Reading the interface between a nanobody and a winged helix-turn-helix regulator

The surface this nanobody covers consists of two helical stretches, a loop and a short piece of strand. It belongs to a winged helix-turn-helix transcriptional regulator from Cohaesibacter, and the sequence shown may be a single domain of that protein. All structures and binding changes here are computed predictions, not measurements.

Target sequence: MSNVDKVMSALSKRVRRDVMRLLADGGEHRLFELMDKLDIPQSNMSRHLKKLKLAGLVQDERDGQSVRFRISSALGKKEVTFLKAVLALSENHSGGKE

Starting nanobody: EVQLLESGGGLVQPGGSLRLSCAASGRTSIISSMGWFRQAPGKGREFVATIGWNSGRTYYGDSVKGRFTISRDNSKNTAYLQMNSLRAEDTAVYYCAALIIFLDQYDSPEGYDYWGQGTQVTVSS

The predicted pose of the binder on its target:
Amino acid sequence: MSNVDKVMSALSKRVRRDVMRLLADGGEHRLFELMDKLDIPQSNMSRHLKKLKLAGLVQDERDGQSVRFRISSALGKKEVTFLKAVLALSENHSGGKE
Amino acid sequence: EVQLLESGGGLVQPGGSLRLSCAASGRTSIISSMGWFRQAPGKGREFVATIGWNSGRTYYGDSVKGRFTISRDNSKNTAYLQMNSLRAEDTAVYYCAALIIFLDQYDSPEGYDYWGQGTQVTVSS
Repeated sequence: MSNVDKVMSALSKRVRRDVMRLLADGGEHRLFELMDKLDIPQSNMSRHLKKLKLAGLVQDERDGQSVRFRISSALGKKEVTFLKAVLALSENHSGGKE
Repeated sequence: EVQLLESGGGLVQPGGSLRLSCAASGRTSIISSMGWFRQAPGKGREFVATIGWNSGRTYYGDSVKGRFTISRDNSKNTAYLQMNSLRAEDTAVYYCAALIIFLDQYDSPEGYDYWGQGTQVTVSS
């Protein structure tokens, strides 16, 4: 169960909210895919994913020699509801395209 | 805010076909999936089908598998439900529904974030 302070801190940066929006499809995404879609370097993306993982929002899955990322299956209903609201607010303010 | 508008309902004979559409408007980029539930009089909402918006992955309720096909056109923000081999028990109000976050509970109406007004499908001779 994630600490509320960790969750709020993890979602305070636009890039991490954009990562969560990409993962909202319920699928598994490789690091390169996320890097390419958000146009950020590997070291930056890895740091953001680590913060999201420490907050309990993201988990990784080993697929042979590669790692895939997804929204954590351990999120409770309150955390999912909060994440939905955060993404909806961010999309409204950002103009919601790509 | 997201608005969902269904169309394509109507009266059809058993064995016939019907195609439902659900057009999304507003802040549609937050939608991760769109799907359909149906409700017959006096019953709860039954899962019909859903499609992942980016992945294209489809999921169907057991009672419609093999007869119904869900698809989407992302450029039009529209999902389609092709209903073939219709039966009397398919008679219901069909509701379009959308998710912000697609998780394992895609077949539960309580998890859906946006709902259309419903369109009546009646299968009768």

Residues are numbered sequentially along each chain, without an antibody numbering scheme. They belong to the nanobody, whose binding loops are CDR1, CDR2 and CDR3, unless marked as the target's. Each candidate is made from the template, meaning the best design so far, and is compared with it.

1. Is Asn54His+Ile101Val+Phe102Leu a better binder than the starting template? In CDR2, Asn54 grazes target Asp25. In CDR3, Ile101 rests on target Leu83, Lys84 and Leu87, while Phe102 lies against target Asp25 and Gly26 and shares a backbone hydrogen bond with target Ala24. Yes, it is predicted to be better, and it becomes the template. His54 meets target Leu22 and hydrogen-bonds to target Arg21 and Asp25, Val101 trades target Leu87 for Val80, and Leu102 keeps the backbone bond. Ser32, Trp53 and Ser55 also gain contact with target Asp25, suggesting a closer fit around that loop, though no single mutation can be credited.

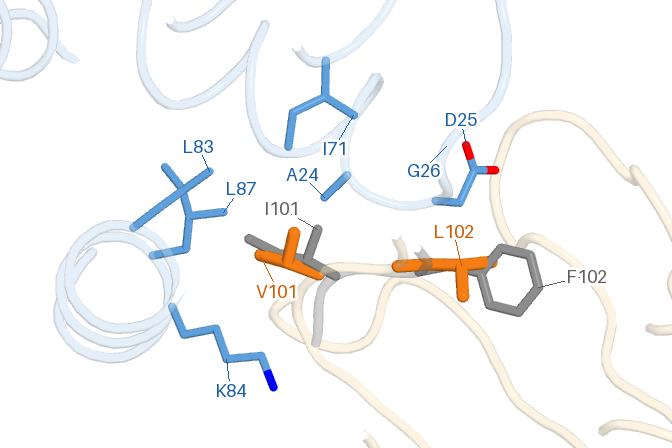
Ile101Val and Phe102Leu near target Ala24, Asp25, Leu83 and Lys84, with old side chains gray, new ones orange and target residues blue. In every panel, a dashed line is a polar contact in that particular model; the text counts only contacts that most of the models share.

2. What is the verdict on Ser29Lys+His54Glu+Asp113Leu? Ser29 in CDR1 brushes target Arg21 and Asn92, His54 engages target Arg21, Leu22 and Asp25, and Asp113 in CDR3 forms a salt bridge with target Lys84. Very unfavourable, with much weaker predicted binding. The candidate cannot be placed reliably on the target. Removing the salt bridge and bringing a negative charge near target Asp25 are both plausible causes.

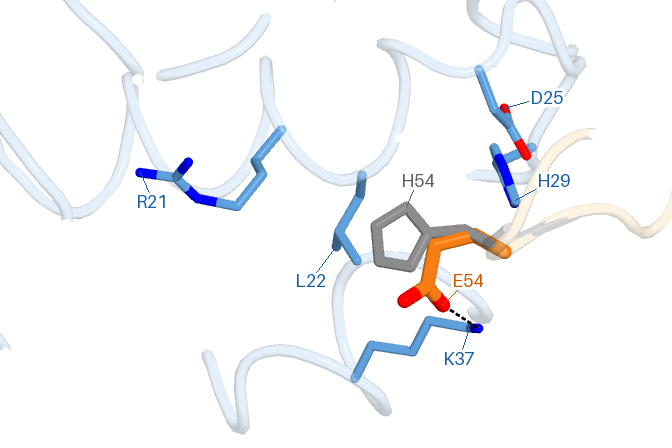
His54Glu with target Arg21, Leu22, Asp25, His29 and Lys37.

3. Does Gly111Val bind more tightly than the template? Gly111, in CDR3, hydrogen-bonds through its backbone to target Lys84. No, it is expected to bind about as tightly, so the template stays. Valine makes the same bond, presumably because that bond needs no particular side chain.

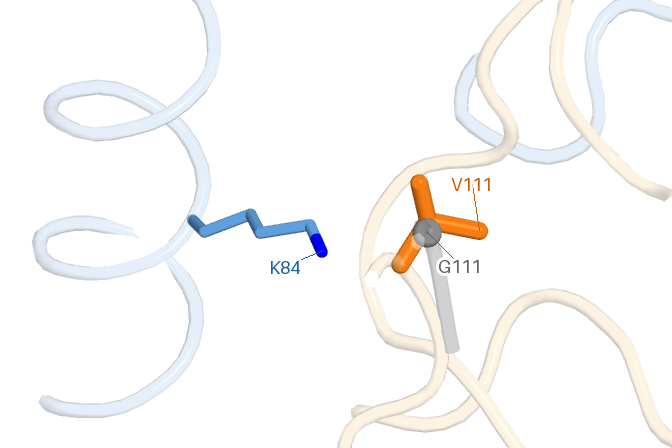
Gly111Val beside target Lys84.

4. Should Trp53Arg bind worse than the template? The backbone of Trp53, in CDR2, hydrogen-bonds to target Asp25. No, it is predicted to bind better, and Arg53 is carried forward. Arginine only skims target Asp25, so direct contacts do not explain the gain. Its positive charge may suit the nearby acidic side chain.

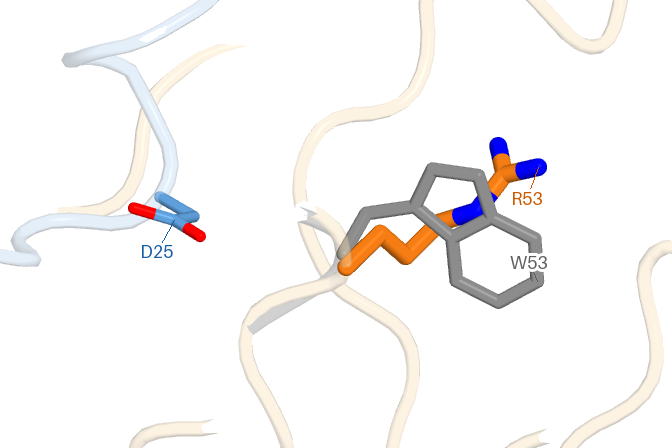
Trp53Arg beside target Asp25.

5. Does Arg53Lys+Ile100Thr+Leu102Ile make a better binder? Arg53 skims target Asp25, Ile100 in CDR3 sits against target Lys84 and Leu87, and Leu102 contacts target Ala24 and Asp25. No, the prediction is a far poorer one. Lys53 makes a backbone bond to target Asp25 and Ile102 keeps leucine's contacts, but Thr100 only grazes target Ala24 and Lys84, and Ile30 leaves target Ala88. Lost hydrophobic packing is a likely cost, although the mutations are not separated.

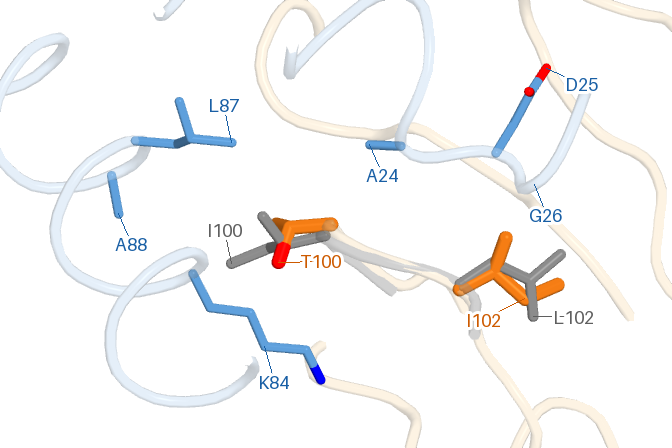
Leu102Ile and Ile100Thr with target Ala24, Asp25, Lys84 and Leu87.

6. How does Arg27Gln+Ser32Thr+Leu103Pro fare? In CDR1, Arg27 bonds to the backbone of target Ala88 and forms a salt bridge with target Glu91, while Ser32 nestles against target Ala24 and Asp25, bonding to the former's backbone. Leu103 in CDR3 touches target Ile71. The result is neutral, with computed binding about unchanged, and the template stays. Gln27 hydrogen-bonds to target Glu91, Thr32 keeps the packing without the bond, and Pro103 has no lasting contact. The lost contacts may be dispensable, or offset by a new bond from the Arg53 backbone to target Asp25.

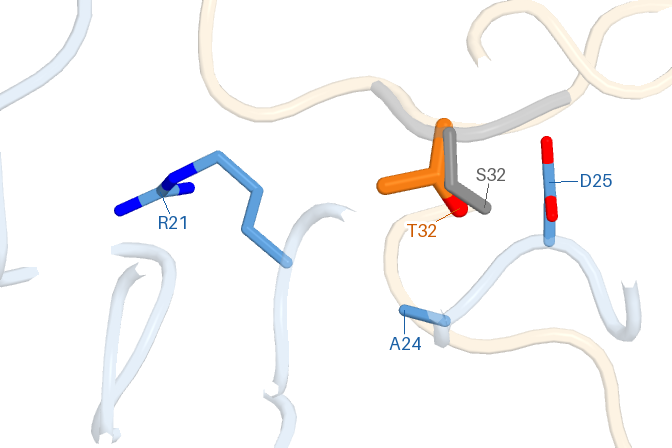
Ser32Thr with target Arg21, Ala24 and Asp25.

7. Does Arg27Asn+Leu102Phe+Gly111Tyr hold the target more tightly? Arg27 engages target Ala88 and Glu91, Leu102 meets target Ala24 and Asp25, and Gly111 bonds to target Lys84. No, it is modelled as binding less tightly. Phe102 and Tyr111 preserve their backbone bonds, and Phe102 also reaches target Gly26. Asn27 touches target Glu91 and bonds to target Asn92. The missing salt bridge or the added aromatic bulk could be responsible.

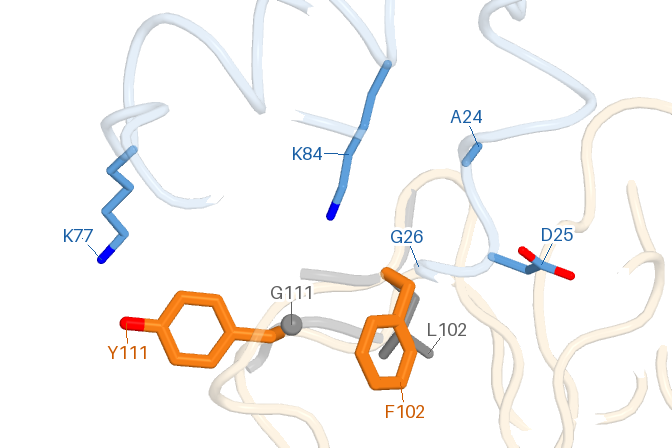
Leu102Phe and Gly111Tyr with target Ala24, Asp25, Gly26, Lys77 and Lys84.

8. Should we expect weaker binding from Ser29Gln+Ser32Tyr? In this template, Ser29 hydrogen-bonds to target Glu91, and Ser32 lies against target Ala24 and Asp25. Yes, predicted binding is far worse. No dependable bound arrangement emerges, so there are no new contacts to read. A tyrosine ring may be too large for the space serine occupies, though Gln29 could contribute.

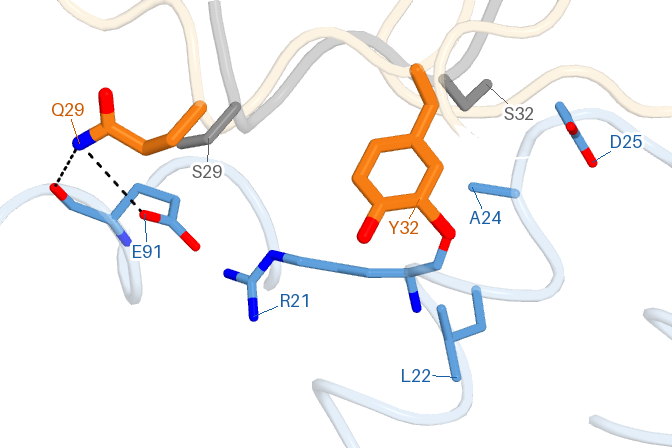
Ser32Tyr and Ser29Gln with target Arg21, Ala24, Asp25 and Glu91.

9. Is Ile30Leu an improvement on the template? Ile30, in CDR1, leans on target Ala88. No, the two are predicted to be on par, and Ile30 stays. Leucine covers the same alanine, which probably makes it an adequate substitute. The Arg27 salt bridge to target Glu91 and the Gly111 bond to target Lys84 disappear, suggesting that neither is essential.

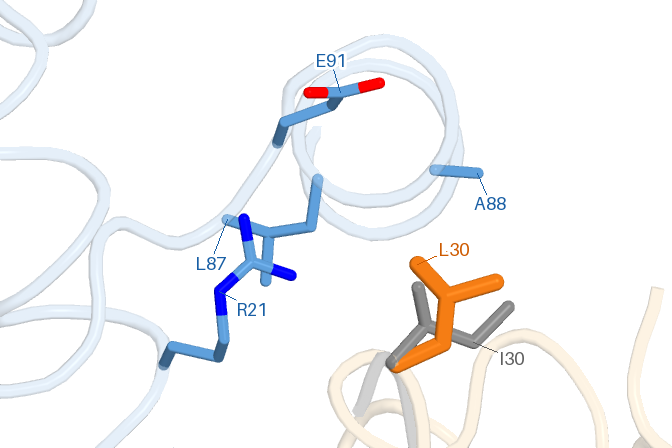
Ile30Leu with target Arg21, Leu87, Ala88 and Glu91.

10. What is the verdict on Ser32Asn+Leu102Asp+Leu103Trp? Ser32 and Leu102 both contact target Ala24 and Asp25, and Leu103 rests on target Ile71. Strongly unfavourable, with much weaker computed binding. Asn32 lacks serine's hydrogen bond, Asp102 keeps leucine's contacts, and Trp103 moves to target Lys77 and Val80. Arg53 gains a backbone bond while Gly111 loses one. Repulsion between Asp102 and target Asp25 may contribute, as may crowding at position 32.

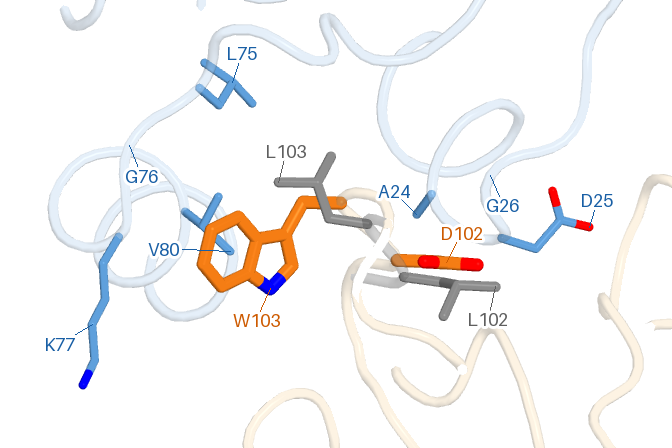
Leu103Trp and Leu102Asp with target Ala24, Asp25, Lys77 and Val80.

11. Does Gly52Leu+Arg57Lys tighten binding? Both sites are in CDR2, where Gly52 scarcely reaches target Asp25 and Arg57 sits near the similarly charged target Arg70. No, predicted binding is looser. Leu52 and His54 now press against target Asp25, and Lys57 makes no persistent contact. These apparently harmless changes do not explain the loss; perhaps the loop needs glycine's small size or flexibility.

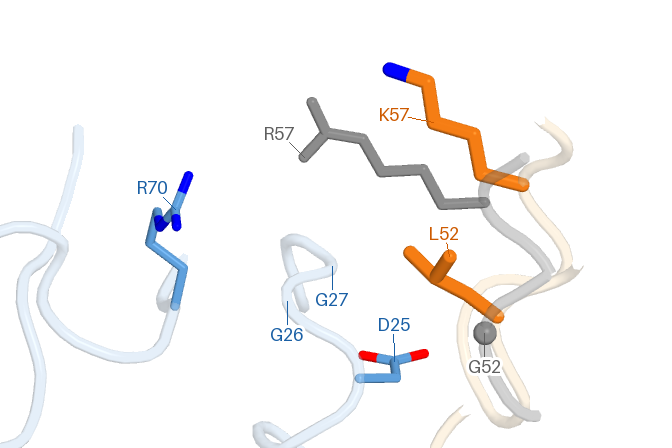
Gly52Leu and Arg57Lys with target Asp25, Gly26, Gly27 and Arg70.

12. Should Ser32Lys+Arg53Trp+Val101Ile bind worse than the template? Ser32 bonds to target Ala24, Arg53 brushes target Asp25, and Val101 sits among target Val80, Leu83 and Lys84. Yes, it is expected to bind worse. Lys32 bonds to the backbone of target Arg21 instead, Trp53 has no stable partner, and Ile101 exchanges target Val80 for Ala24 and Leu87. The nanobody shifts, separating Ile30 from target Ala88 and costing His54 its contacts with target Leu22 and Asp25. The long lysine may drive that movement.

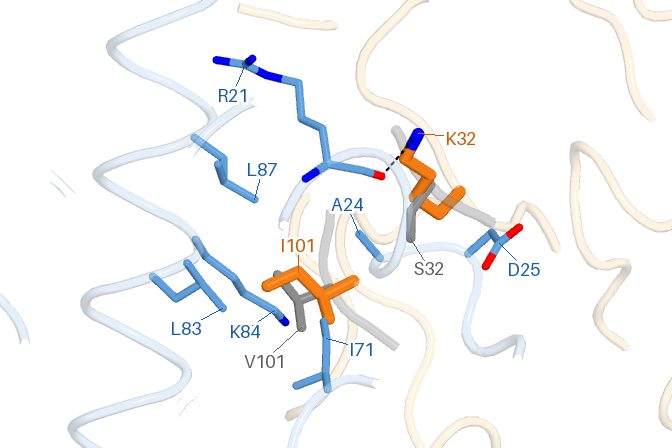
Val101Ile and Ser32Lys with target Arg21, Ala24, Leu83, Lys84 and Leu87.

13. Is Ser32Lys alone a better binder than the template? The serine fits against target Ala24 and Asp25, bonding to the alanine's backbone. No, it is predicted to be far poorer. Lys32 reaches target Arg21 and the nanobody shifts again, breaking the Arg27 salt bridge and pulling Ile30 and His54 off target Ala88 and Leu22. Although a positive charge beside target Asp25 looks attractive, the site seems to lack room for lysine.

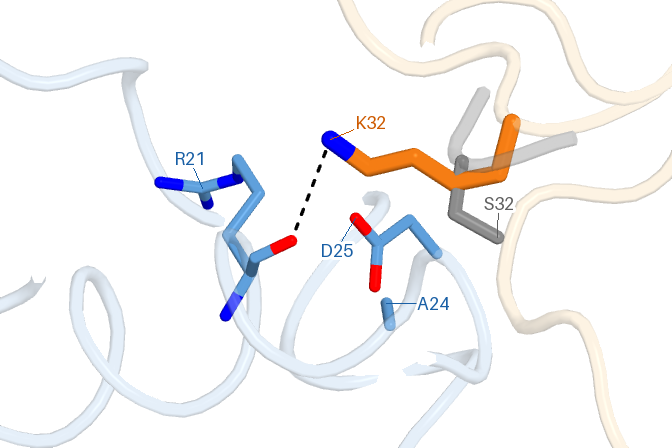
Ser32Lys with target Arg21, Ala24 and Asp25.

14. How does Ser32Lys+Leu102Tyr turn out? Both original residues bond to the backbone of target Ala24 and touch target Asp25. Unfavourably, with weaker modelled binding. Tyr102 preserves those contacts, while Lys32 again bonds to target Arg21. In the shifted complex, Ile30 and His54 lose contacts, and Arg27 bonds to target Ser90 but nears the positive target Arg21. The loss is smaller than with Ser32Lys alone, so tyrosine may partly compensate.

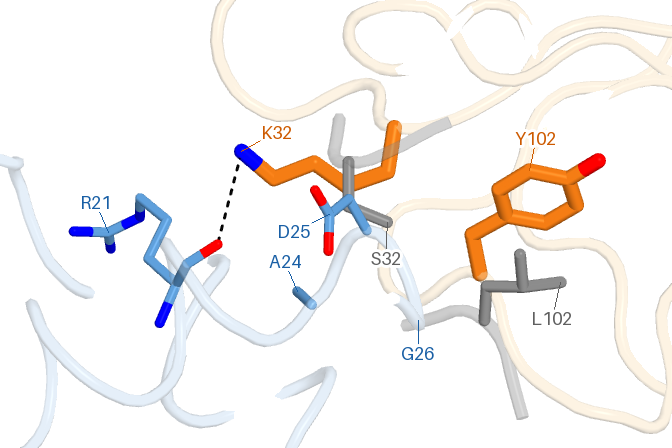
Ser32Lys and Leu102Tyr with target Arg21, Ala24, Asp25 and Gly26.

15. Does Ser32Lys+Leu103Gly bind more tightly? Ser32 adjoins target Ala24 and Asp25, and Leu103 covers target Ile71 on the strand. No, the prediction is for far looser binding, with no trustworthy placement on the target. Lys32 is already very costly alone, so the effect of removing the leucine side chain remains unclear.

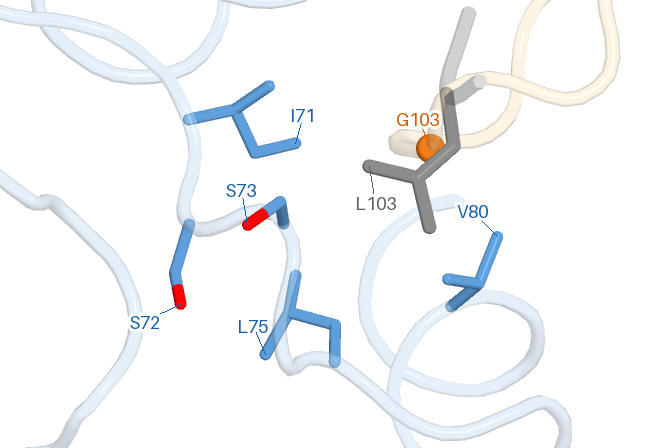
Leu103Gly, with the candidate laid onto the template's pose, near target Ile71, Leu75 and Val80.

16. Should Asp113Ser weaken binding? Asp113 lies against target Lys84 and pairs with its positive charge. Yes, computed binding is worse than the template's. Ser113 makes no consistent contact, and Val101 loses touch with target Val80. This single mutation suggests that the salt bridge matters, since a short, neutral serine cannot replace it.

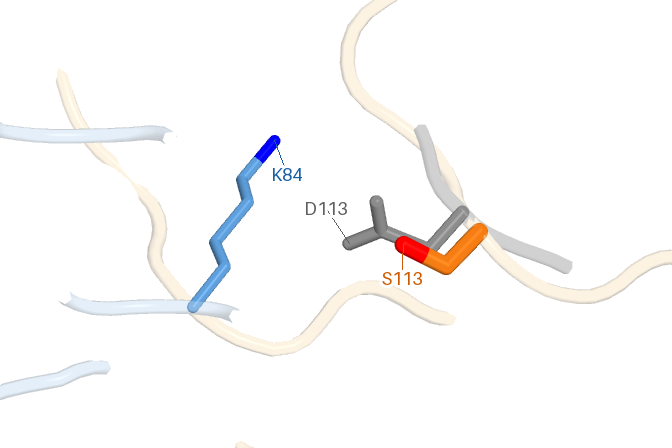
Asp113Ser beside target Lys84.

17. Does Val101Tyr give a better binder? Val101 fits against the helix bearing target Val80, Leu83 and Lys84. No, it is predicted to be much poorer. Tyrosine reaches target Ala24 and Ile71 but leaves target Leu83. Although Arg53 gains a backbone bond, Ile30 and Asp113 lose packing and Gly111 loses its bond. The large ring probably pries neighbouring parts of the interface apart.

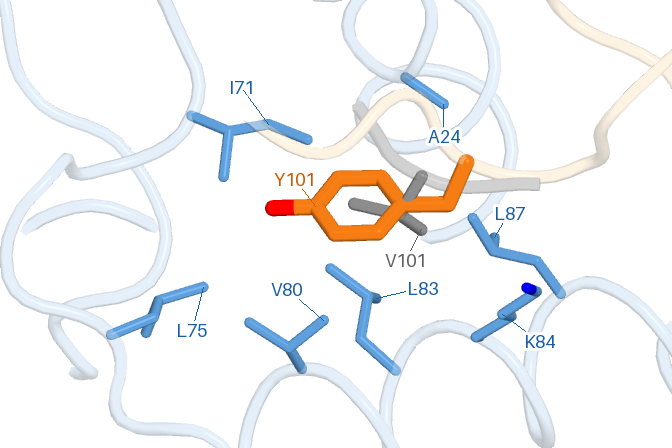
Val101Tyr with target Ala24, Ile71, Val80, Leu83 and Lys84.

18. What is the verdict on Leu99Ala+Gly111Val? In CDR3, Leu99 has no regular contact with the target, and the Gly111 backbone bonds to target Lys84. Very favourable: predicted binding improves greatly, and both mutations enter the template. Ala99 still has no steady partner, and Val111 keeps the bond. Elsewhere, Ser32 gains a hydrogen bond to the backbone of target Asp25, and Leu102 trades packing on that residue for a backbone bond with target Gly26. Because Gly111Val was neutral on an earlier template, Leu99Ala probably matters, alone or with the valine, perhaps by letting the loops settle closer.

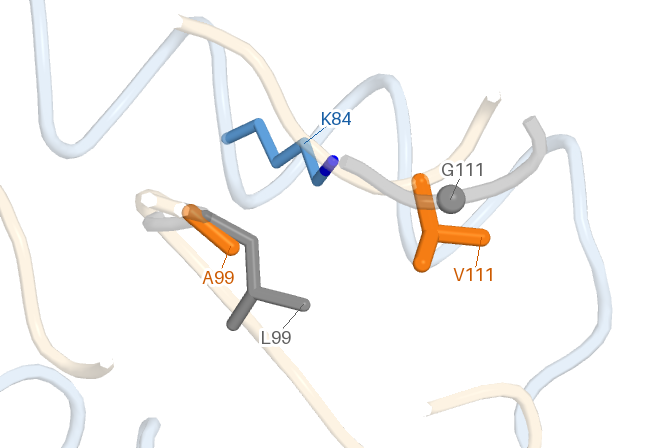
Gly111Val and Leu99Ala with target Lys84.

The best design overall is candidate 18, which carries Trp53Arg+Asn54His+Leu99Ala+Ile101Val+Phe102Leu+Gly111Val. It is predicted to bind far better than the starting nanobody, and its interface is modelled with confidence.

Final nanobody: EVQLLESGGGLVQPGGSLRLSCAASGRTSIISSMGWFRQAPGKGREFVATIGRHSGRTYYGDSVKGRFTISRDNSKNTAYLQMNSLRAEDTAVYYCAAAIVLLDQYDSPEVYDYWGQGTQVTVSS

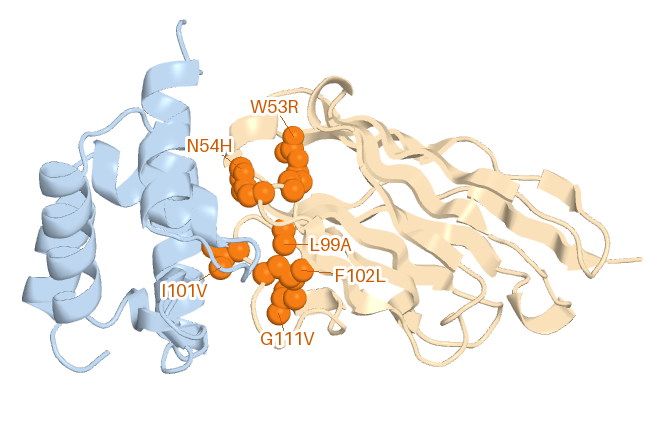
The whole final complex, with the target pale blue, the nanobody pale orange and side chains that differ from the start as orange spheres.

The predictions favour a binder that fits closely around target Ala24, Asp25 and Gly26, largely through hydrogen bonds involving backbone atoms. Ser32, Leu102 and the CDR2 residues Arg53, His54, Ser55 and Arg57 supply these. Position 32 appears to need a small side chain, serine or possibly threonine, and arginine is preferred to tryptophan at 53. Leucine serves at 102, although its backbone bond to target Ala24 survives many substitutions.

Along the helix from target Val80 to Glu91, the predictions favour aliphatic side chains of modest size: isoleucine or leucine at 30, isoleucine at 100 and valine at 101, with Leu103 on nearby target Ile71. Around them, Asp113 offers a negative charge to target Lys84, and the polar Arg27 and Ser29 meet target Ala88 and Glu91. Just outside the contact surface, a small alanine at 99 is favoured in the company of Val111.

The clearest things to avoid, by these predictions, are lysine at 32, tyrosine at 101 and loss of the charge at 113. Combined mutations also cast doubt on acidic residues at 54 or 102, a polar residue at 100 and added bulk at 52. On this surface, a larger side chain that gains a contact locally often costs others across the interface.